# Side-chain requirements at a minibinder interface with a bacterial HNH endonuclease

The target is a bacterial HNH endonuclease, or one domain of it, with the sequence: MNLVKNATGSSRWPKPSTGESSWLEYWEKQVGHKARHCGHCGDTSHNNLVGAHVQKVYGGKEIYITPLCRGCNQLTNSFWVNTELVRVPNGL

The starting design is a 93-residue helical minibinder: SRAALKALLRKMFKNLGGHVKAFIEQQLGNPGDADEVYNRFSSTFSDKAFKRFMKENAGITTKDDALDAFNVYIEEKMKLIMKRIREIRAANQ

A model of the two together, with the target as the first chain:
Amino acid sequence: MNLVKNATGSSRWPKPSTGESSWLEYWEKQVGHKARHCGHCGDTSHNNLVGAHVQKVYGGKEIYITPLCRGCNQLTNSFWVNTELVRVPNGL
Amino acid sequence: SRAALKALLRKMFKNLGGHVKAFIEQQLGNPGDADEVYNRFSSTFSDKAFKRFMKENAGITTKDDALDAFNVYIEEKMKLIMKRIREIRAANQ
């Protein structure tokens, strides 16, 4: 479990520079399995999941990817996630 | 400064308790069960826990490394809390 917030300004990078078609695909490749649910609300609709850019509330400036549904990706407060956090390389 | 880093971490320990309590209450509908779990883990957010954390991490000199260590602490403690929540849910089935 990690306490996170959605990263501001991250929408400028709709897909990773490493060749994956989406940040969700990038996350799945890095963790070695498909996303099965939203890390916050538990929504299992894979079509509704995105590779959300998050920061740890008590962390530095590092950006991570984790699966969230489109609704949880719009949250403006802090929230708990139970899915793996995959660090984005510098500036992504 | 070292004093500013220590003050930041102390405040973060105090604030963590509120976030964890809210999470437990969201996961467990029964207020008695939620209070039991929170009280069982309340030492996690105590000043004693903060002092122990600082002692165990005495070699840390940068803000970024201190924050990383605190997030490892959160992850470890939340694993234990989630295990207890799952036990209560299973017992209530």
């Amino acid at each position: 479990m990690n306490l996170v917030k959605n990263a501001t300004g991250s929408s400028r990078w709709p897909k990773p520079s490493t060749g994956e078609s989406s940040w969700l695909e990038y996350w799945e490749k890095q963790v070695g399995h498909k996303a099965r649910h939203c890390g916050h609300c538990g929504d299992t609709s894979h079509n509704n999941l995105v590779g959300a850019h998050v920061q740890k509330v008590y962390g530095g400036k590092e950006i991570y990817i984790t699966p969230l549904c489109r609704g949880c990706n719009q949250l403006t407060n802090s929230f708990w996630v139970n899915t793996e956090l995959v660090r984005v390389p510098n500036g992504l | 400064s070292r004093a500013a880093l220590k003050a930041l971490l102390r405040k973060m320990f105090k604030n963590l308790g509120g976030h964890v309590k809210a999470f437990i209450e969201q996961q467990l509908g029964n207020p008695g069960d939620a209070d039991e779990v929170y009280n069982r883990f309340s030492s996690t957010f105590s000043d004693k826990a903060f002092k122990r954390f600082m002692k165990e991490n005495a070699g840390i000199t940068t803000k970024d490394d201190a924050l990383d260590a605190f997030n490892v602490y959160i992850e470890e403690k939340m694993k234990l809390i989630m295990k207890r929540i799952r036990e209560i849910r299973a017992a209530n089935q």

The site comprises the target's strand residues Asn2, Leu3, Lys56 and Trp80 and its loop residues Met1, Tyr58 and Gly59. The binder meets them with Met12, Leu16, His19, Val20 and Phe23 from helix 1, and Leu67, Phe70, Asn71, Ile74, Glu75 and Met78 from helix 4.

All structures and binding effects described here come from computation rather than experiment. Each step mutates the reference, meaning the best design so far, and is compared with it. Target residues are identified as such, and all others belong to the binder.

## The contacts around target Tyr58 and Trp80

Step 1, N71D in helix 4, is computed to be strongly unfavorable. Asn71 rests against target Lys56 and hydrogen-bonds to the backbone of target Tyr58, whereas the aspartate variant has no reliably predicted complex. Aspartate is similar in shape but charged, and its side chain cannot donate a hydrogen bond. The site therefore seems to prefer a neutral donor, despite the nearby lysine.

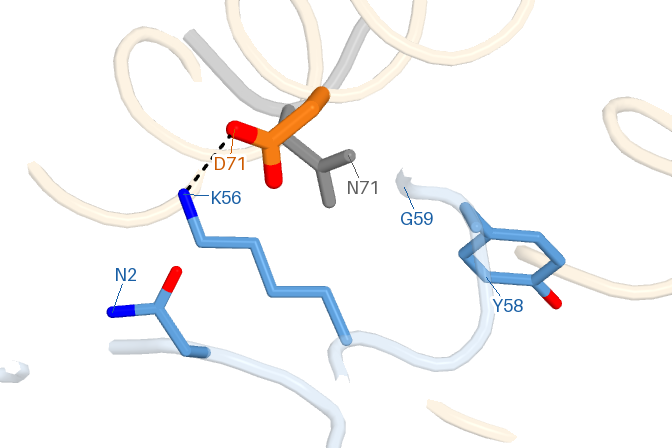
N71D beside target Lys56, Tyr58 and Gly59, with the old side chain in gray, the new one in orange and target residues in blue. Here and below, any dashes link polar atoms that lie close in one sampled model; the text counts only contacts that most of the models share.

M78A, further along helix 4, is computed to be unfavorable in step 2. Met78 lies against target Met1 and Trp80, and with alanine the binder's placement becomes uncertain. A methyl group probably cannot span the nonpolar surface that the long, flexible methionine covers.

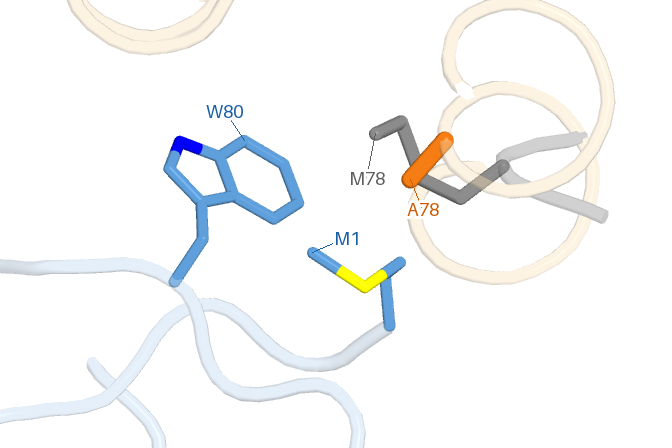
M78A with target Met1 and Trp80.

In step 3, the computed effect of V20K in helix 1 is strongly unfavorable. Val20 touches target Trp80, while the lysine variant yields no dependable binding geometry. Replacing a compact hydrocarbon with a long, charged chain could crowd the indole and bury a charge away from water.

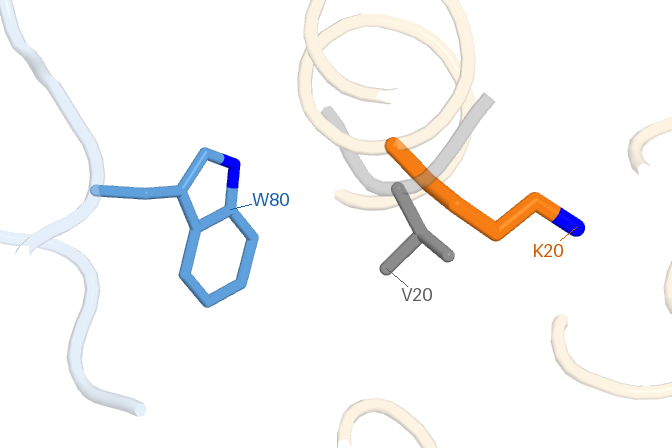
V20K next to target Trp80.

Step 4 introduces L16A, also in helix 1, and is computed to be unfavorable. Leu16 contacts target Trp80, but Ala16 contacts target Tyr58 instead. That tyrosine also gains a hydrogen bond from His19 and packing from Asn71, which apparently do not make up for the missing leucine bulk.

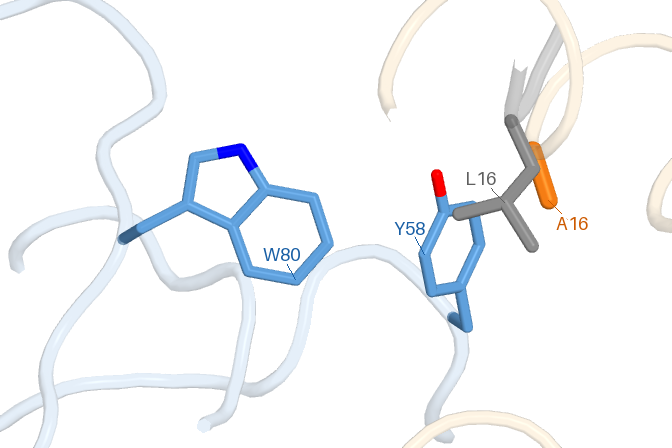
L16A with target Tyr58 and Trp80.

Step 5 combines F23D, F70I, I74L and E75K, and the set is computed to be strongly unfavorable. In the reference, Phe23 covers target Met1 and Trp80, Phe70 meets target Tyr58, Ile74 bridges both target aromatics, and Glu75 lies against target Asn2. The variant cannot be placed with confidence. A carboxylate at position 23 is a plausible liability on this nonpolar surface, but its effect cannot be separated from the helix 4 mutations.

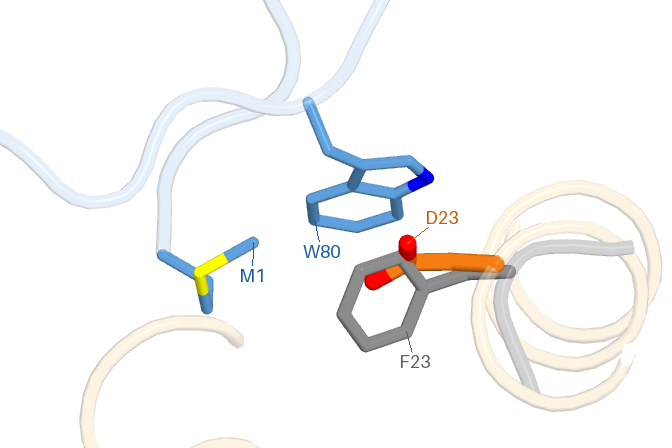
F23D near target Met1 and Trp80, with the variant superimposed on the reference pose.

Together, M12R, D68N, I74A and M82V are computed to be strongly unfavorable in step 6. Met12 and Ile74 both adjoin target Tyr58, whereas in helix 4 Asp68 has no persistent partner and Met82 only grazes target Met1. No trustworthy complex emerges. Truncating Ile74 may open a cavity, and Arg12 may fit poorly beside the tyrosine, though neither is tested alone. The starting design remains the reference.

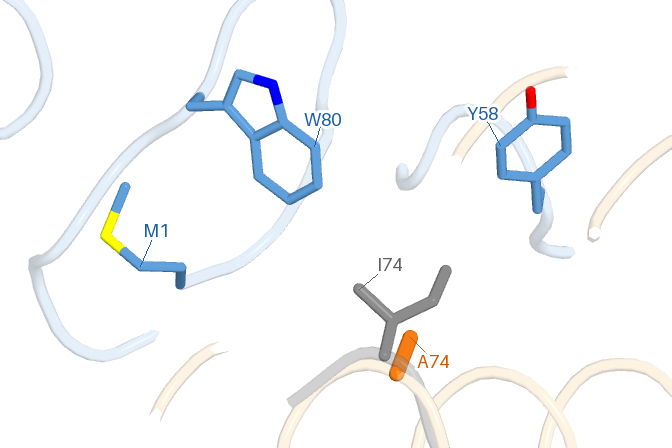
I74A near target Met1, Tyr58 and Trp80, with the variant overlaid on the reference pose.

## Helix 1 and its neighbors at the aromatic patch

Step 7, L9M in helix 1, is computed to be favorable. Neither leucine nor methionine keeps a contact with the target, although Asn15 gains a hydrogen bond to target Tyr58. The flexible methionine may adjust how the helix sits, but direct contacts do not explain the gain. L9M is carried into the new reference.

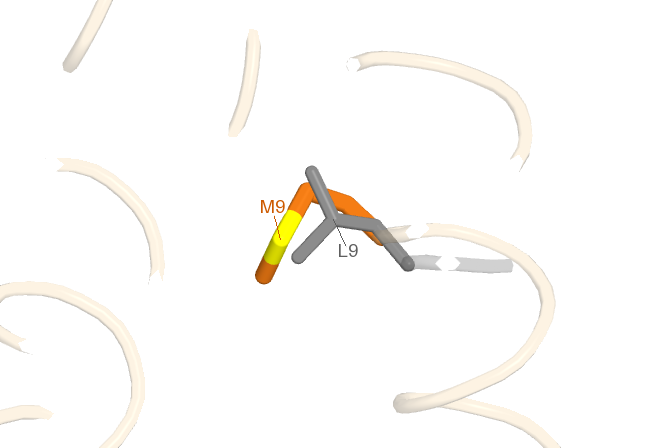
L9M, with no target residue near enough to be drawn.

For I74M in step 8, the computed result is strongly unfavorable. Ile74 touches target Tyr58 and Trp80; Met74 keeps the tryptophan but trades the tyrosine for target Leu3. The hydrogen bond from Asn15 to target Tyr58 also disappears, while one from His19 forms. Hydrophobicity alone seems insufficient here, and the branched shape of isoleucine may be what fits between the aromatics.

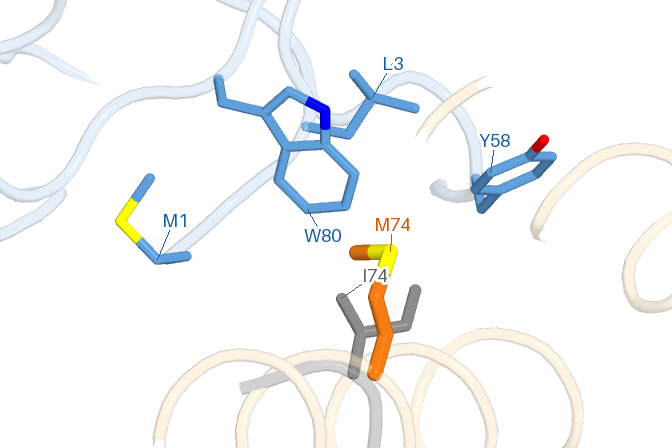
I74M among target Met1, Leu3, Tyr58 and Trp80.

M12N is computed to be favorable in step 9. Like methionine, Asn12 sits against target Tyr58. Around it, the hydrogen bond between Asn15 and that tyrosine gives way to one involving the backbone, His19 gains a bond to the same residue, and Glu75 loses one to target Asn2. The shorter, polar side chain may let helix 1 settle better against the loop. The reference now carries L9M and M12N.

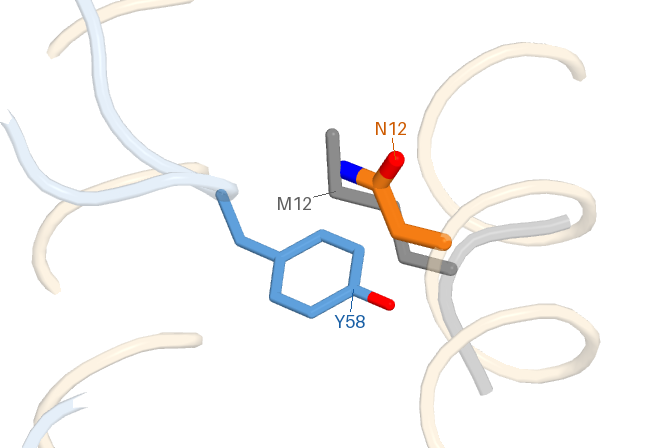
M12N beside target Tyr58.

Step 10, F23I, is computed to be strongly unfavorable. Ile23 still reaches target Met1 and Trp80, which gain contacts from Met82 and His19, respectively. However, Asn15 and Leu16 no longer lie against target Tyr58, and Asn15 loses its backbone hydrogen bond there. Exchanging a broad ring for a smaller, branched group may shift helix 1 at the expense of contacts two turns away.

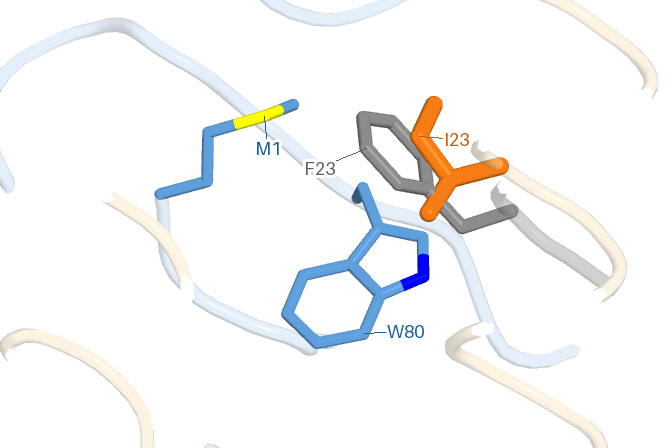
F23I with target Met1 and Trp80.

In step 11, N15E, T44L, A66L and K77A are jointly computed to be favorable. Glu15 stays against target Tyr58 and replaces the backbone hydrogen bond with a side-chain one, a role that suits a carboxylate beside a phenol. Leu16 loses its packing and backbone bond to that tyrosine, and His19 loses its hydrogen bond. Position 44 in helix 2 and positions 66 and 77 in helix 4 have no stable target contact before or after, but could influence the binder's fold. No single mutation can be credited, and all four enter the reference.

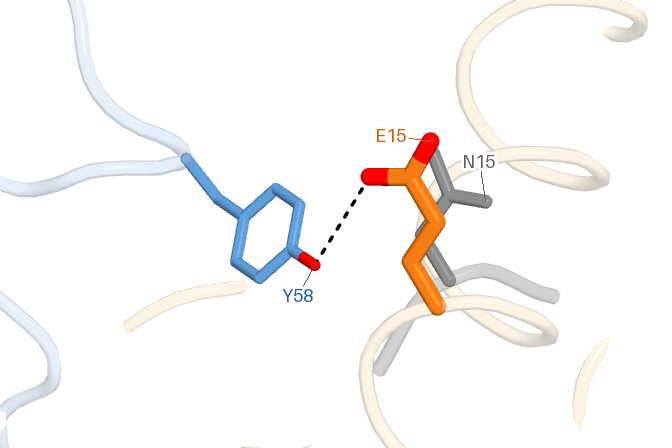
N15E next to target Tyr58.

## The glycine loop, the rim and the adjoining surface

The computed outcome of step 12, which combines L16A, F23M, D64T and L67V, is strongly unfavorable. In the reference, Leu16 now only brushes the target aromatics, and Asp64 in helix 4 skims target Gly60. Phe23 covers target Met1 and Trp80, while Leu67 covers target Tyr58 and Gly59. The variant has no well-defined placement, possibly because several nonpolar side chains shrink at once.

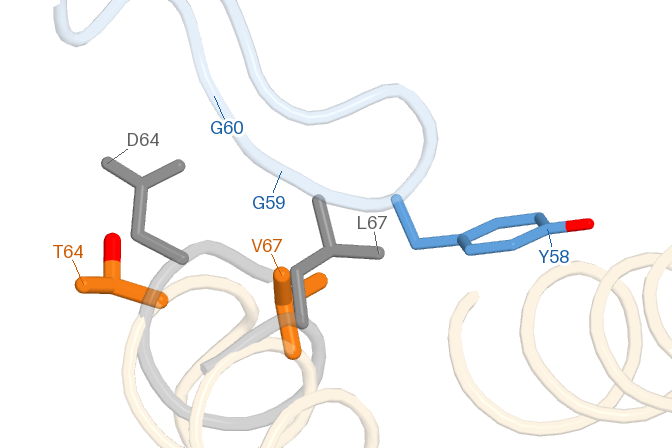
L67V and D64T beside target Tyr58, Gly59 and Gly60.

Step 13 brings N12Y, D35S, D68E and R89K, and is computed to be about neutral. Tyr12 preserves the contact with target Tyr58, to which His19 again hydrogen-bonds. Asp68 lies close to the like-charged target Glu62, whereas Glu68 has no consistent partner. Positions 35 in helix 2 and 89 in helix 4 stay out of regular contact. Position 12 appears to have room for a ring, although opposing effects could cancel. None of these mutations is retained.

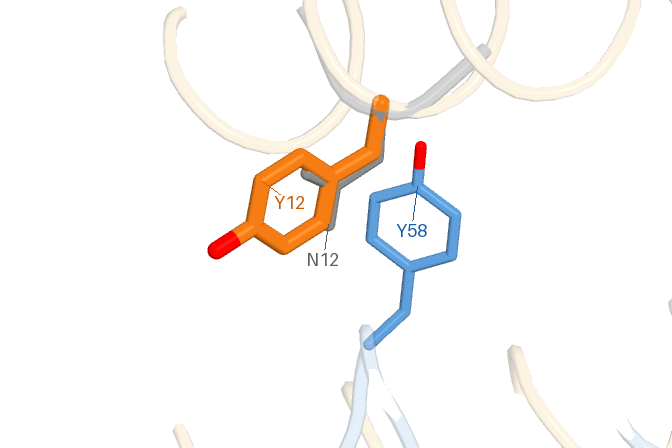
N12Y with target Tyr58.

F50M in helix 3 is likewise computed to be essentially neutral in step 14. Neither side chain engages the target steadily, and the binder seems to accommodate this exchange of nonpolar residues. The reference keeps Phe50.

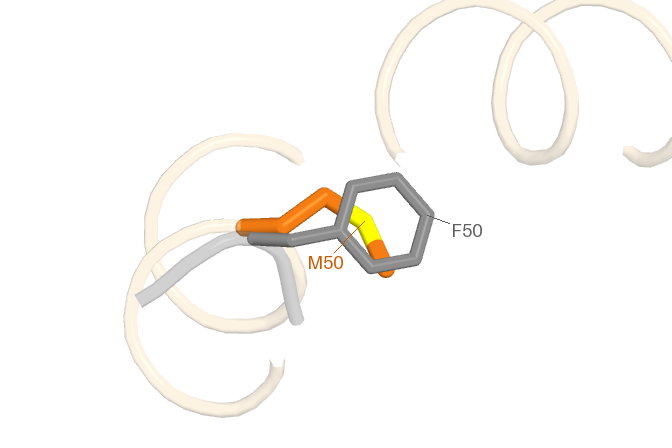
F50M, with no target residue within drawing distance.

Step 15, F23G, is computed to be strongly unfavorable. Where the ring covers target Met1 and Trp80, glycine scarcely reaches the tryptophan. Glu15 loses its hydrogen bond to target Tyr58, Leu67 leaves target Gly59, and Ile74 leaves target Trp80. Meanwhile, Leu16 gains a backbone bond to target Tyr58, and His19 meets target Val57 and bonds to target Ser78. Such widespread change suggests that Phe23 helps position both helices; glycine may also destabilize helix 1.

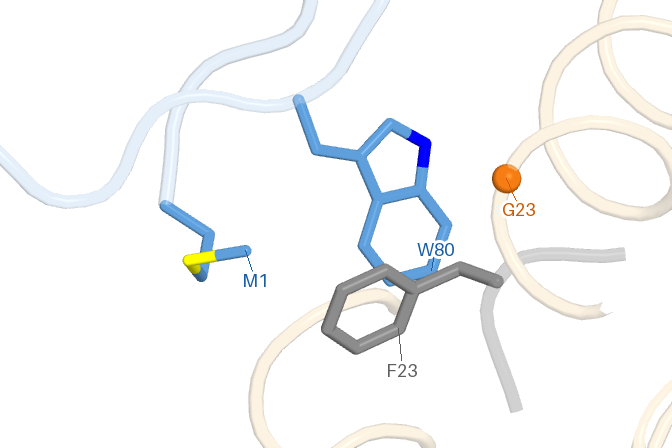
F23G near target Met1 and Trp80.

In step 16, the combination of E15F, F23Y, D68I and E75R is computed to be strongly unfavorable. Phe15 lacks the glutamate's hydrogen bond and makes only glancing contact with target Tyr58. Tyr23 retains target Met1 and Trp80 but brings a hydroxyl to a largely nonpolar patch. Ile68 removes the charge near target Glu62 without gaining a contact, while Arg75, still against target Asn2, places a positive charge near target Lys56. The lost bond, the hydroxyl and the new repulsion could each contribute.

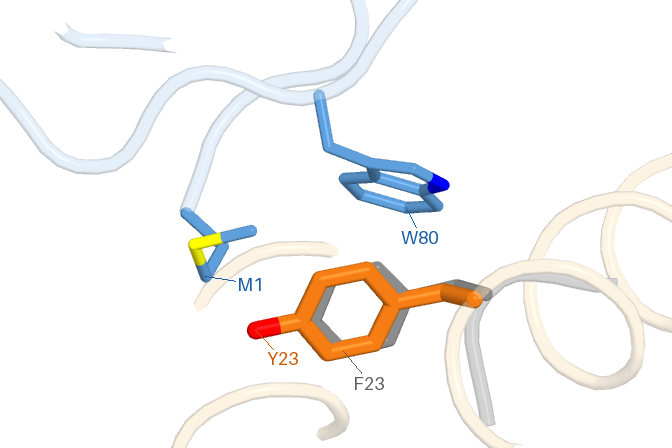
F23Y beside target Met1 and Trp80.

D64E, in step 17, is computed to make little difference. Asp64 has only a marginal contact with target Gly60, and Glu64 has no lasting one. An acid of either length seems acceptable at this edge, and the reference is unchanged.

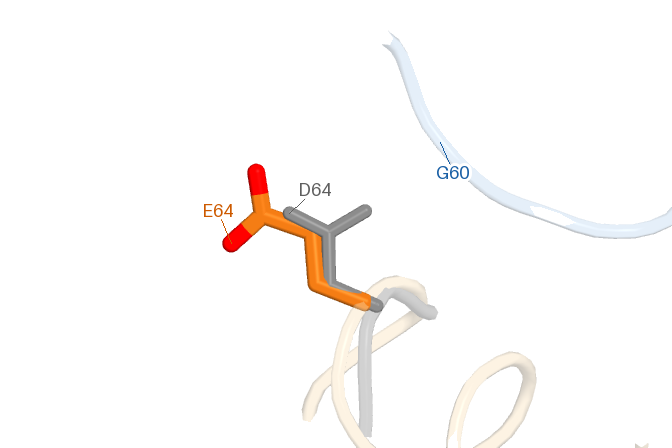
D64E near target Gly60.

## Helix 4 and the surface around target Lys56

Step 18 joins N12L, N71M, I74L and M82W, with a strongly unfavorable computed effect. In the reference, Asn12, Asn71 and Ile74 all engage target Tyr58, and Met82 lightly touches target Met1. The variant's binding mode is unresolved. Met71 cannot reproduce the amide's hydrogen bond, Leu74 moves the side-chain branch, and Trp82 adds bulk, but their shares of the loss, like that of Leu12, are unknown.

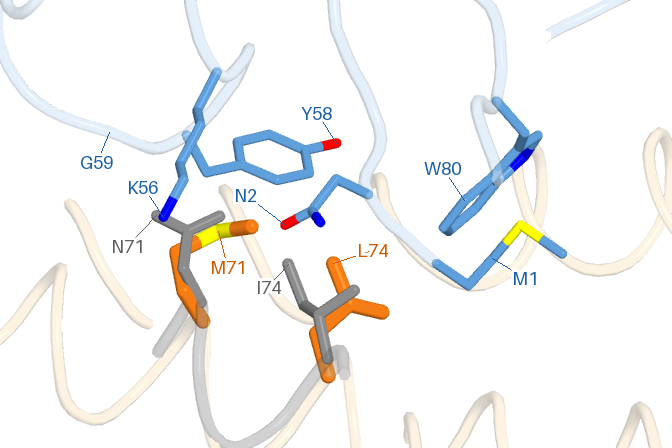
N71M and I74L with target residues including Lys56, Tyr58 and Trp80.

N71F alone is computed to be unfavorable in step 19. Phe71 keeps the contact with target Lys56 and adds target Asn2 and Leu85, but forfeits the hydrogen bond to the backbone of target Tyr58. Glu75 also loses contact with target Asn2. The ring's extra packing may partly offset the missing bond, yet the reference keeps asparagine.

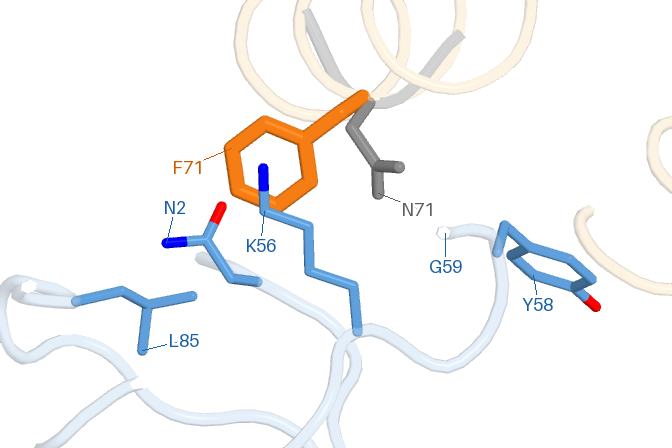
N71F among target Asn2, Lys56, Tyr58, Gly59 and Leu85.

## The interface as a whole

The best design is the reference established in step 11, carrying L9M, M12N, N15E, T44L, A66L and K77A. It is computed to be much more favorable than the start, and its interface is predicted with confidence.

Its sequence is: SRAALKALMRKNFKELGGHVKAFIEQQLGNPGDADEVYNRFSSLFSDKAFKRFMKENAGITTKDDLLDAFNVYIEEAMKLIMKRIREIRAANQ

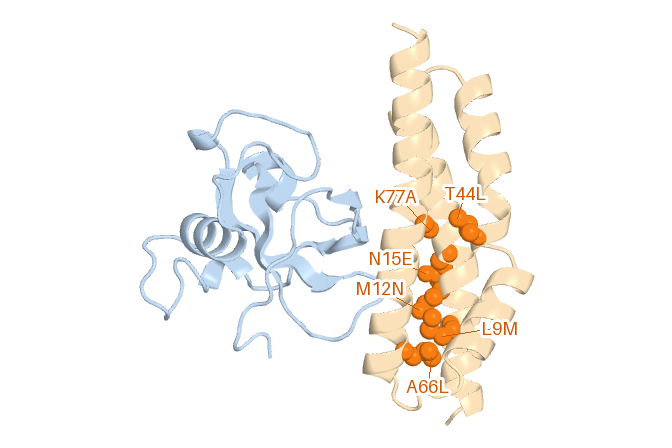
The whole final complex, with the target in pale blue, the binder in pale orange and side chains that differ from the start as orange spheres.

The predictions favor a closely fitted nonpolar surface over target Met1 and Trp80, built from a compact valine at position 20, a phenyl ring at 23 and a long methionine at 78. Isoleucine at 74 links this patch to target Tyr58, which Leu67 and Phe70 also contact, although those two are mutated only in combinations.

Around that tyrosine, the predictions favor well-placed polar groups: asparagine at 71 to bond with the target backbone, and asparagine over methionine at 12. A hydrogen-bonding glutamate at 15 is supported only as part of a favorable set. Methionine at 9 helps, apparently indirectly. A new hydrogen bond is not in itself a sign of progress, since the one between His19 and target Tyr58 appears in favorable, neutral and unfavorable variants alike.

The predictions argue against lysine at 20, aspartate or phenylalanine at 71, alanine at 16 or 78, and smaller or differently shaped side chains at 23 and 74, even hydrophobic ones. They leave more freedom outside this patch, where conservative mutations at 50 and 64 have little effect on predicted binding.